Fitting a nanobody to a helical protein surface

Our target is 4a-hydroxytetrahydrobiopterin dehydratase from Betaproteobacteria: MAEFSGEWSVQKRPPRLARRYEFASYGATRGFLDDLAALSEQLGCYPDLNFARTHVNVSLGMNGEEPGTMERDFAMAADAIATRHAS

Our starting binder is a nanobody: QVQLVESGGGLVQAGGSLRLSCAASGIVSSLLYRAWYRQDPGKQRALVARIMFSGTISYDDSVKGRFTISRDNAKNTVHLQMNSLKPEDTAVYYCNAFDLETSVSYWGQGTQVTVSS

Structure prediction before any mutation:
């Protein structure tokens, strides 16, 4: 598994790690959300989510100005999940 | 699909050591993490130690400094070195993995660890 995508942004006020995902269909969006929920349960890490029929905005709170290990691992895993649903 | 097989459990006196092993078969390249859980009678399984594919390691506070999780990628095996064992460590220990490509959690059959005083 690779490092998380450069499409994640590091925000400072408040400190958050955030990314927007876009999908071709409602089915792909729903599949991503279902798999992301499973990931959250496995890691104990629960991002803030904002989503519609074909996009999901994922936002993780950070304790400092840089992502910690949990945020990095979640982001990398979320990117892998999103890739599986891209087509 | 992944199969997990634990070994190394047994009976040991307090203060002693055991080394648990968990061999994985099948496709392991998509596993997000490998972990050890333990289950006391009448309770839910609780995380003991976890190693992420990235190498990040987490321990329950009660085992920090006494237990060490490690990974042997050549053999697709993870280990739990348990030192300075206490009677409170008596439990069934399960190895666990989460497959990121399928979002499926896999569990071994469990291995009994018994620590006598």
């Amino acid at each position: 598994m690779a490092e998380f995508s450069g499409e994640w942004s590091v925000q400072k006020r408040p400190p958050r790690l955030a990314r927007r995902y876009e999908f071709a269909s409602y089915g792909a969006t729903r599949g991503f959300l279902d798999d992301l929920a499973a990931l959250s349960e496995q890691l104990g890490c629960y991002p803030d989510l904002n989503f519609a029929r074909t996009h999901v905005n994922v936002s993780l709170g950070m304790n400092g100005e840089e992502p910690g290990t949990m945020e990095r691992d979640f982001a990398m895993a979320a990117d892998a999940i999103a890739t599986r649903h891209a087509s | 699909q992944v199969q997990l097989v634990e070994s190394g459990g047994g009976l040991v006196q307090a203060g002693g050591s055991l080394r648990l092993s968990c061999a994985a078969s099948g496709i392991v390249s998509s596993l997000l993490y490998r972990a050890w859980y333990r289950q006391d009678p009448g309770k839910q399984r609780a995380l003991v130690a976890r190693i992420m594919f990235s190498g990040t390691i987490s321990y329950d506070d009660s085992v920090k400094g006494r237990f060490t999780i490690s990974r042997d990628n050549a053999k697709n095996t993870v280990h739990l070195q348990m030192n300075s064992l206490k009677p409170e460590d008596t439990a069934v220990y399960y190895c666990n993995a989460f497959d990121l490509e399928t979002s499926v959690s896999y569990w071994g059959q469990g291995t009994q660890v018994t620590v006598s005083s």

The site is mostly helical. One stretch of the target supplies D35, A38, L39, Q42 and L43, and another runs from T69 to R84, with hydrophobic M76, A77, A80 and I81 between charged D73 and R84. All three binding loops of the nanobody, CDR1 to CDR3, reach this surface. Numbering is sequential along each chain, with no antibody scheme. Every structure and outcome here is computed, and none has been tested by experiment.

We begin with the swap S103M in CDR3, where the serine hydrogen-bonds to target D35. Incorporating it is predicted to boost affinity greatly. Methionine gives up that bond and lies against target D35, A38, L39 and I81, so the gain probably comes from covering hydrophobic surface beyond the serine's reach. This becomes the current lead, and each new design is built on and compared with whichever lead is current.

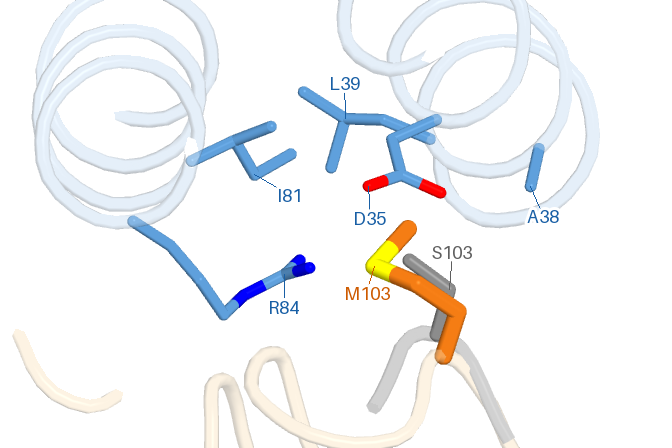
Here is S103M beside target D35, A38, L39 and I81, with the old side chain gray, the new one orange and the target's residues blue. The close-ups each come from a single predicted structure, whose polar contacts are dashed; some don't hold up in repeat predictions, and the text doesn't count them.

Next comes S54H+L100V+E101I+M103D. Binder S54 hydrogen-bonds to target D73, L100 rests on target A77 and I81, E101 forms a salt bridge with target R84, and M103 covers the patch we just met. Against the current lead, predicted binding is judged far worse. No reliable binding arrangement emerges. Placing an aspartate near target D35 may cause repulsion, but we cannot separate the four swaps.

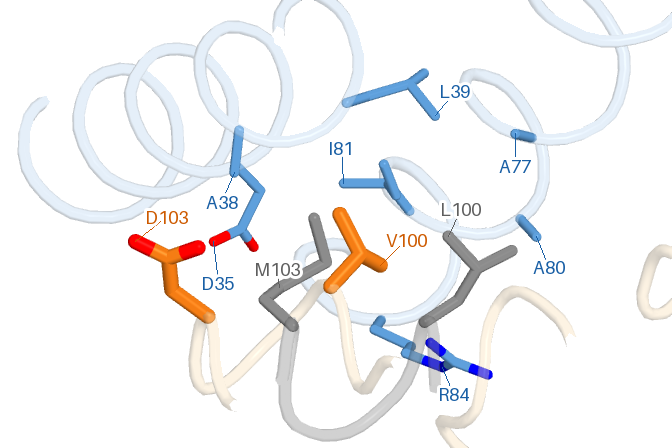
L100V and M103D appear among target D35, L39, A77, I81 and R84.

Now take M103V alone, replacing the methionine that spans target D35, A38, L39 and I81. The prediction classes this design as affinity-reducing. Valine keeps only D35, and although binder F98 picks up target L39, the short, branched side chain seems to leave too much uncovered in this pose.

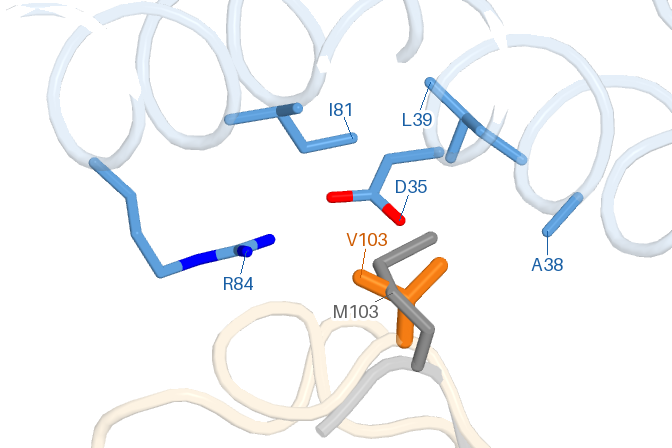
M103V is shown with target D35, A38, L39 and I81.

Consider L32Y+Y33I+F98L+S105N. In CDR1, L32 touches target L43 and Y33 hydrogen-bonds to target Q42. In CDR3, F98 leans on that same glutamine and S105 grazes it. Under these swaps, modelled binding is far worse. The nanobody shifts, Y32 finds no stable contact, and binder S54 and T56 lose their hydrogen bonds to target D73. New bonds, including one from N105 to target Q42, apparently cannot compensate, though this design alone identifies no culprit.

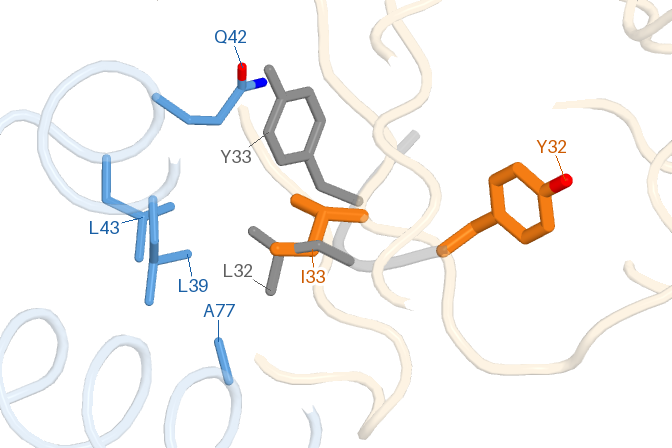
L32Y and Y33I appear with target L39, Q42, L43 and A77.

S29D changes a CDR1 serine that has no lasting contact with the target. Incorporating it is expected to leave affinity about the same. The aspartate finds no partner either, presumably because it sits outside the interface, and we do not carry it forward.

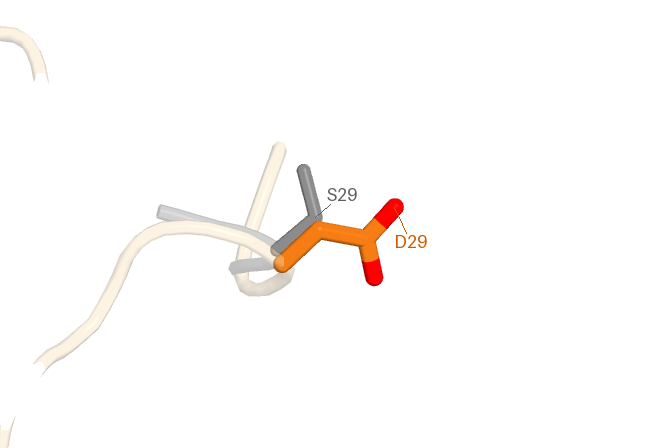
S29D is shown with no target residue near enough to draw.

In L100Y, we replace the CDR3 leucine that rests on target A77 and I81 while its backbone hydrogen-bonds to target R84. Compared with the current lead, computed binding is worse. Tyrosine retains the backbone bond and touches target M76, A77 and A80, but leaves I81. The ring probably fits this hydrophobic spot less well than leucine does.

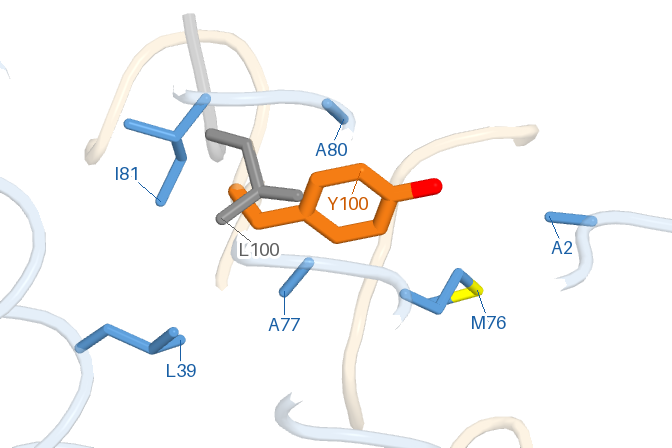
L100Y is shown among target M76, A77, A80 and I81.

Next door, E101D shortens the glutamate that lies along target R84 and forms a salt bridge with it. This design is classed as roughly neutral for predicted affinity. Aspartate still touches the arginine without the salt bridge, suggesting that the bridge adds little. The lead keeps E101.

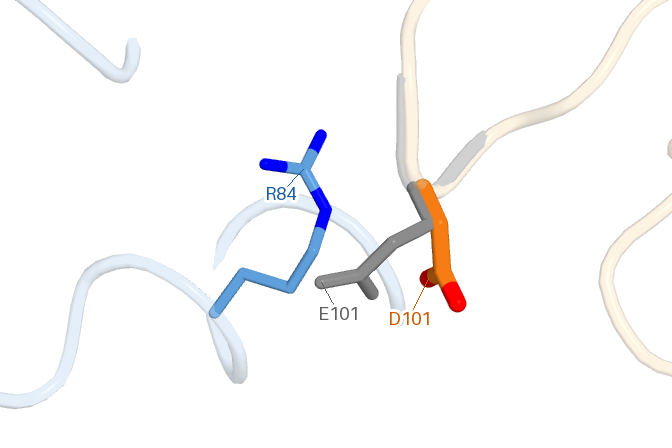
E101D is shown beside target R84.

F98L exchanges the CDR3 ring that leans on target Q42 for a leucine. Under this swap, predicted binding is far worse. Leucine still touches Q42, but elsewhere binder L32 leaves target L43, S54 loses its bond to target D73, and T56 no longer rests on target T69. The phenylalanine may therefore help seat the other loops.

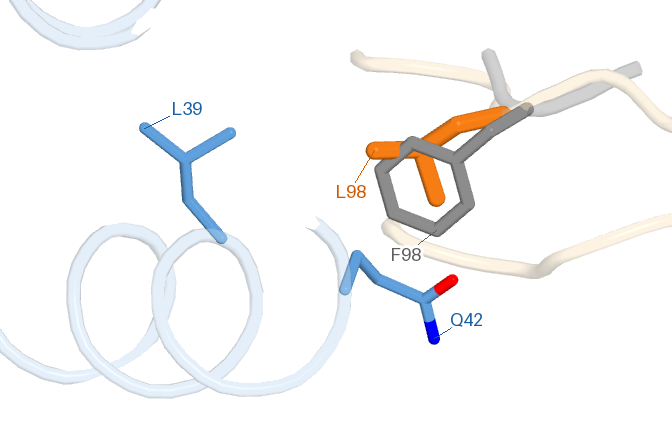
F98L appears with target L39 and Q42.

With L100V, we return to the leucine on target A77 and I81. Incorporating valine is predicted to reduce affinity. The backbone bond to target R84 survives, while the hydrophobic contacts disappear. Taken with the tyrosine result, this suggests that both reach and shape matter at position 100.

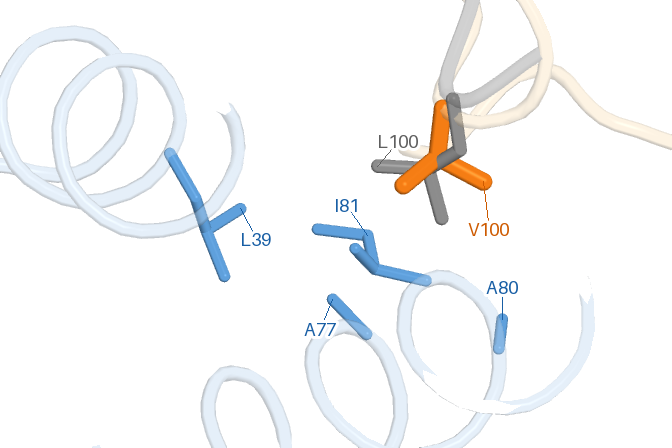
L100V is shown with target L39, A77, A80 and I81.

Over in CDR2, S54Y replaces a serine that hydrogen-bonds to target D73 and touches target M76. Set against the current lead, its modelled binding is judged worse. Tyrosine keeps M76 but drops the bond, and binder M103 loses target L39. A bulky ring may be hard to accommodate without disturbing the wider fit.

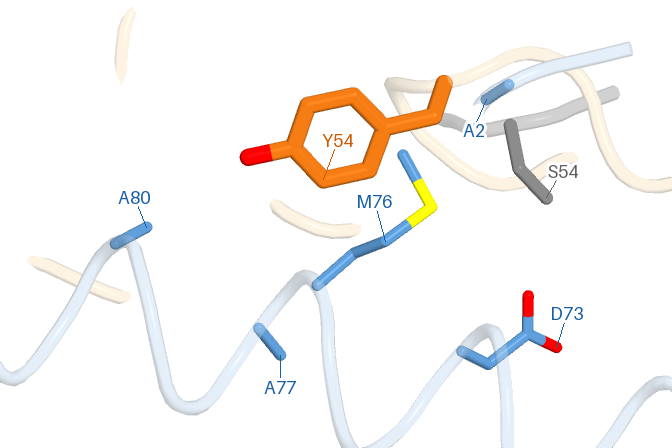
S54Y appears beside target D73, M76, A77 and A80.

M103Y puts a ring where methionine covers target D35, A38, L39 and I81. The prediction here is strongly affinity-reducing. Tyrosine hydrogen-bonds to D35 and touches A38, but misses L39 and I81, while binder L32 loses target L43. A rigid ring probably cannot follow this surface as a flexible chain can, and the added bond does not appear to repay the loss.

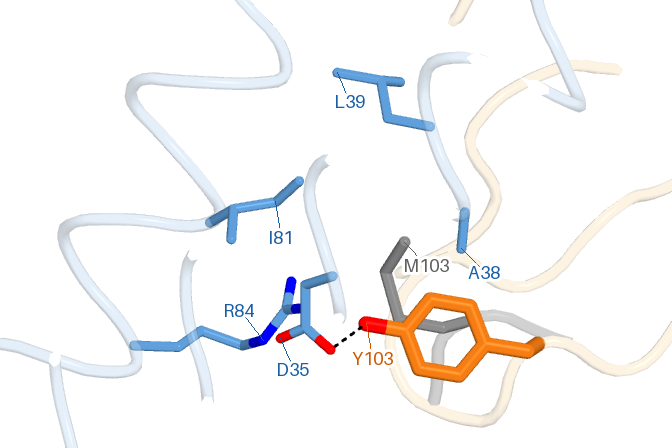
M103Y is shown with target D35, A38, L39 and I81.

Y33P+R50L+S54N+F98I involves all three loops. Binder Y33 and F98 contact target Q42, R50 brushes target Q42, L43 and M70, and S54 bonds to target D73. With these swaps, computed binding is far worse. The nanobody has no dependable placement, so contacts cannot explain the result. Proline may distort CDR1, and losing F98 was already costly on its own.

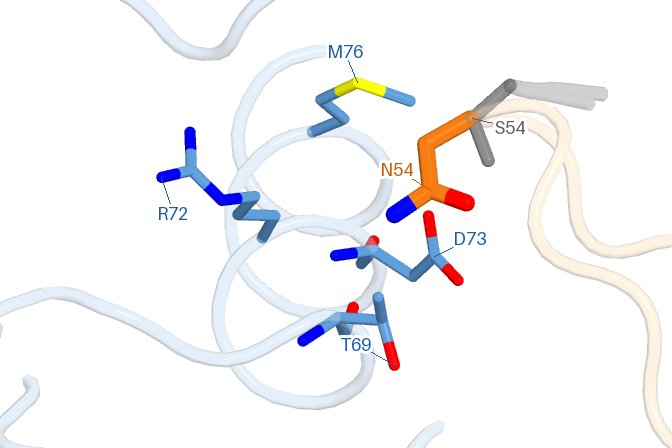
S54N is overlaid on the lead's pose, beside target T69, R72, D73 and M76.

Now Y33I by itself removes the tyrosine that lies against target Q42 and hydrogen-bonds to it. Incorporating this swap is predicted to boost affinity. Isoleucine only grazes target L43, but the nanobody shifts: R50 settles on target L43, S58 meets target T69, and N96 bonds to target Q42. Other contacts go, including the bond from S54 to target D73. The benefit seems to come from reseating the binder, and the earlier combination containing Y33I gave no sign of it. The current lead is now Y33I+S103M.

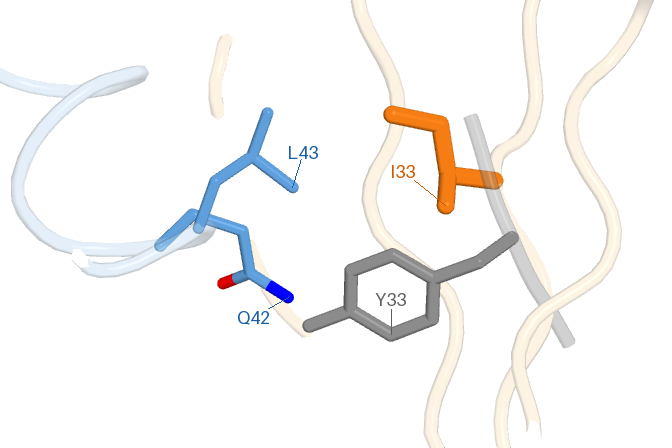
Y33I is shown beside target Q42 and L43.

On that background comes F53S+T56S+D99S+E101D. Binder F53 covers target M76 and A80, T56 now touches target M76, D99 has no stable partner, and E101 just brushes target R84. Against the current lead, predicted binding is judged better. S53 scarcely reaches the target, but S56 hydrogen-bonds to target D73 and the D101 backbone bonds to target R84, while S99 remains unengaged. Binder L32 moves onto target M76 and A77, I33 settles on target L43, and M103 leaves target L39. Smaller CDR2 side chains may let CDR1 sit closer, though no single swap can take the credit. All four go into the current lead.

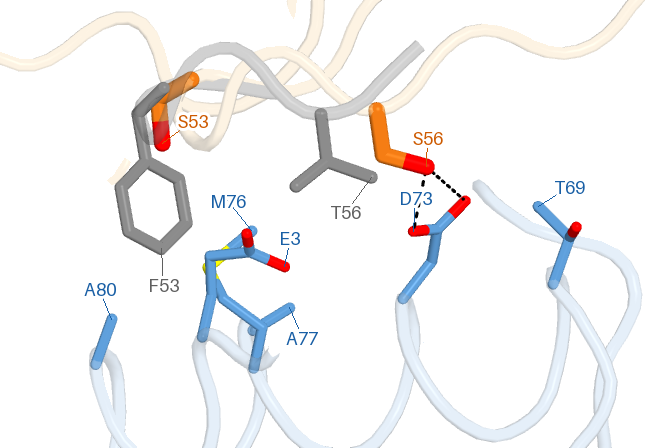
T56S and F53S appear with target T69, D73, M76 and A80.

In I33K+R50V+N96T+F98L, the outgoing I33 and R50 rest on target L43, N96 bonds to target Q42, and F98 now spans target A38, L39 and Q42. The computed classification is strongly affinity-reducing. The pose moves, V50 and T96 have no lasting contacts, and L98 retains only target Q42, whose backbone accepts a hydrogen bond from K33. Thinner packing around this helix is a likely cause, consistent with the result for F98L alone.

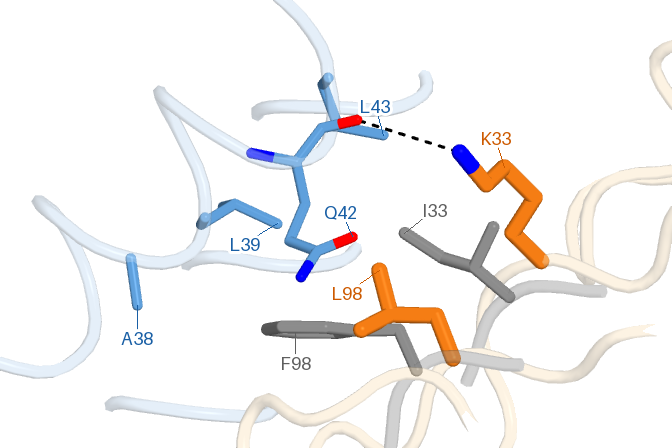
F98L and I33K are shown with target A38, L39, Q42 and L43.

F98E puts an acid in place of the ring lying across target A38, L39 and Q42. Under this swap, expected binding is far worse. No convincing pose is found. We can only infer that a charged group is a poor substitute for an aromatic ring on this largely nonpolar patch.

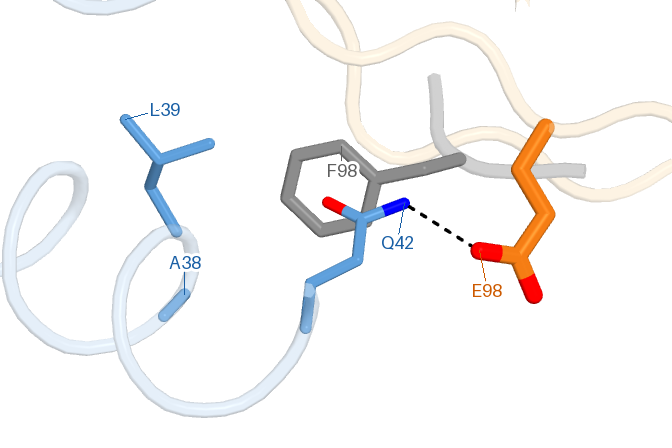
F98E appears with target A38, L39 and Q42.

S54D changes a serine that now touches target E3 and M76. Incorporating it is predicted to reduce affinity. Aspartate keeps M76 and loses E3, plausibly because the two acids repel. Since tyrosine also fared worse here, a small, uncharged side chain seems to suit the position.

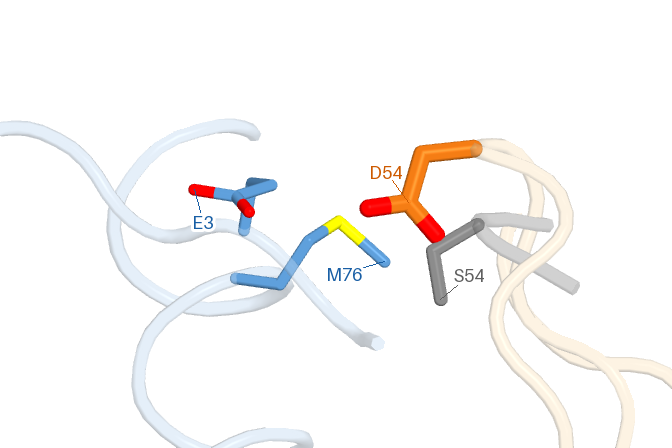
S54D is shown beside target E3 and M76.

M103A trims the methionine, which in this lead touches target D35, A38, I81 and R84. Compared with the current lead, modelled binding is judged about equivalent. Alanine keeps only D35, so the contacts do not explain the tolerance. Perhaps the reseated binder depends less on this position than it did when valine was tried. The lead retains methionine.

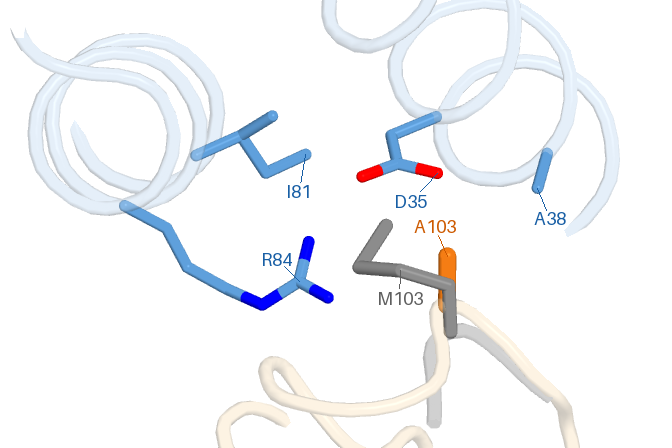
M103A appears with target D35, A38, I81 and R84.

Now consider L32N+I33F+S53A+S58T. Binder L32 lies on target M76 and A77, and I33 on target L43, while S53 skims target M76 and S58 skims target T69 and D73. The prediction classes this design as affinity-reducing. F33 spreads over target L39, Q42, L43 and A77, and T58 changes little, but N32 and A53 make no stable contact. Binder F98 also loses target A38, and L100 trades packing against target A80 and R84 for A77. The ring's gains may be outweighed by these losses, although the swaps are not separated here.

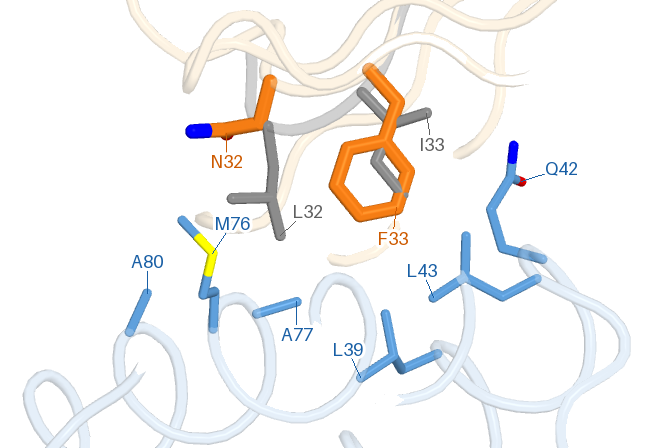
I33F and L32N are shown with target L39, Q42, L43, M76 and A77.

The best design overall is therefore Y33I+F53S+T56S+D99S+E101D+S103M. Its interface is modelled with confidence, and its predicted binding is far better than that of the starting nanobody.

Here is its sequence: QVQLVESGGGLVQAGGSLRLSCAASGIVSSLLIRAWYRQDPGKQRALVARIMSSGSISYDDSVKGRFTISRDNAKNTVHLQMNSLKPEDTAVYYCNAFSLDTMVSYWGQGTQVTVSS

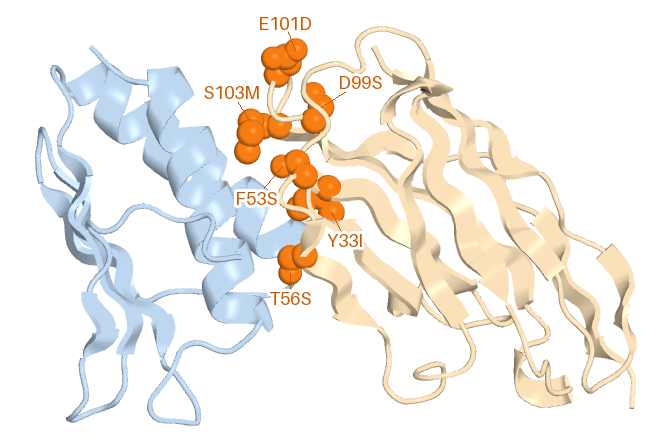
The whole final complex has the target in pale blue and the binder in pale orange, with side chains that differ from the start as orange spheres.

So what does this target want from a binder? The predictions favor a hydrophobic grip from CDR3. Phenylalanine at 98 lies across target A38, L39 and Q42, and leucine at 100 meets target A80, I81 and R84, with the backbones of binder 100 and 101 bonding to that arginine. A flexible methionine at 103 helps greatly in the starting design, although alanine does about as well in the final one.

Around that grip, the favored design has aliphatic side chains in CDR1, with L32 on target M76 and A77, and I33 joining binder R50 on target L43. In CDR2, M52 rests on target D73 and M76, alongside small serines at 53, 54 and 56. Hydrogen bonds run from S56 to target D73, and from N96 and S105 to target Q42. Of these surrounding choices, only I33 and S54 are supported by single swaps.

The predictions argue against leucine or glutamate at binder 98, valine or tyrosine at 100 or 103, and a bulky ring or an acid at 54. Across these designs, they tend to reward side chains that let all three loops sit well together more than any individual hydrogen bond or salt bridge.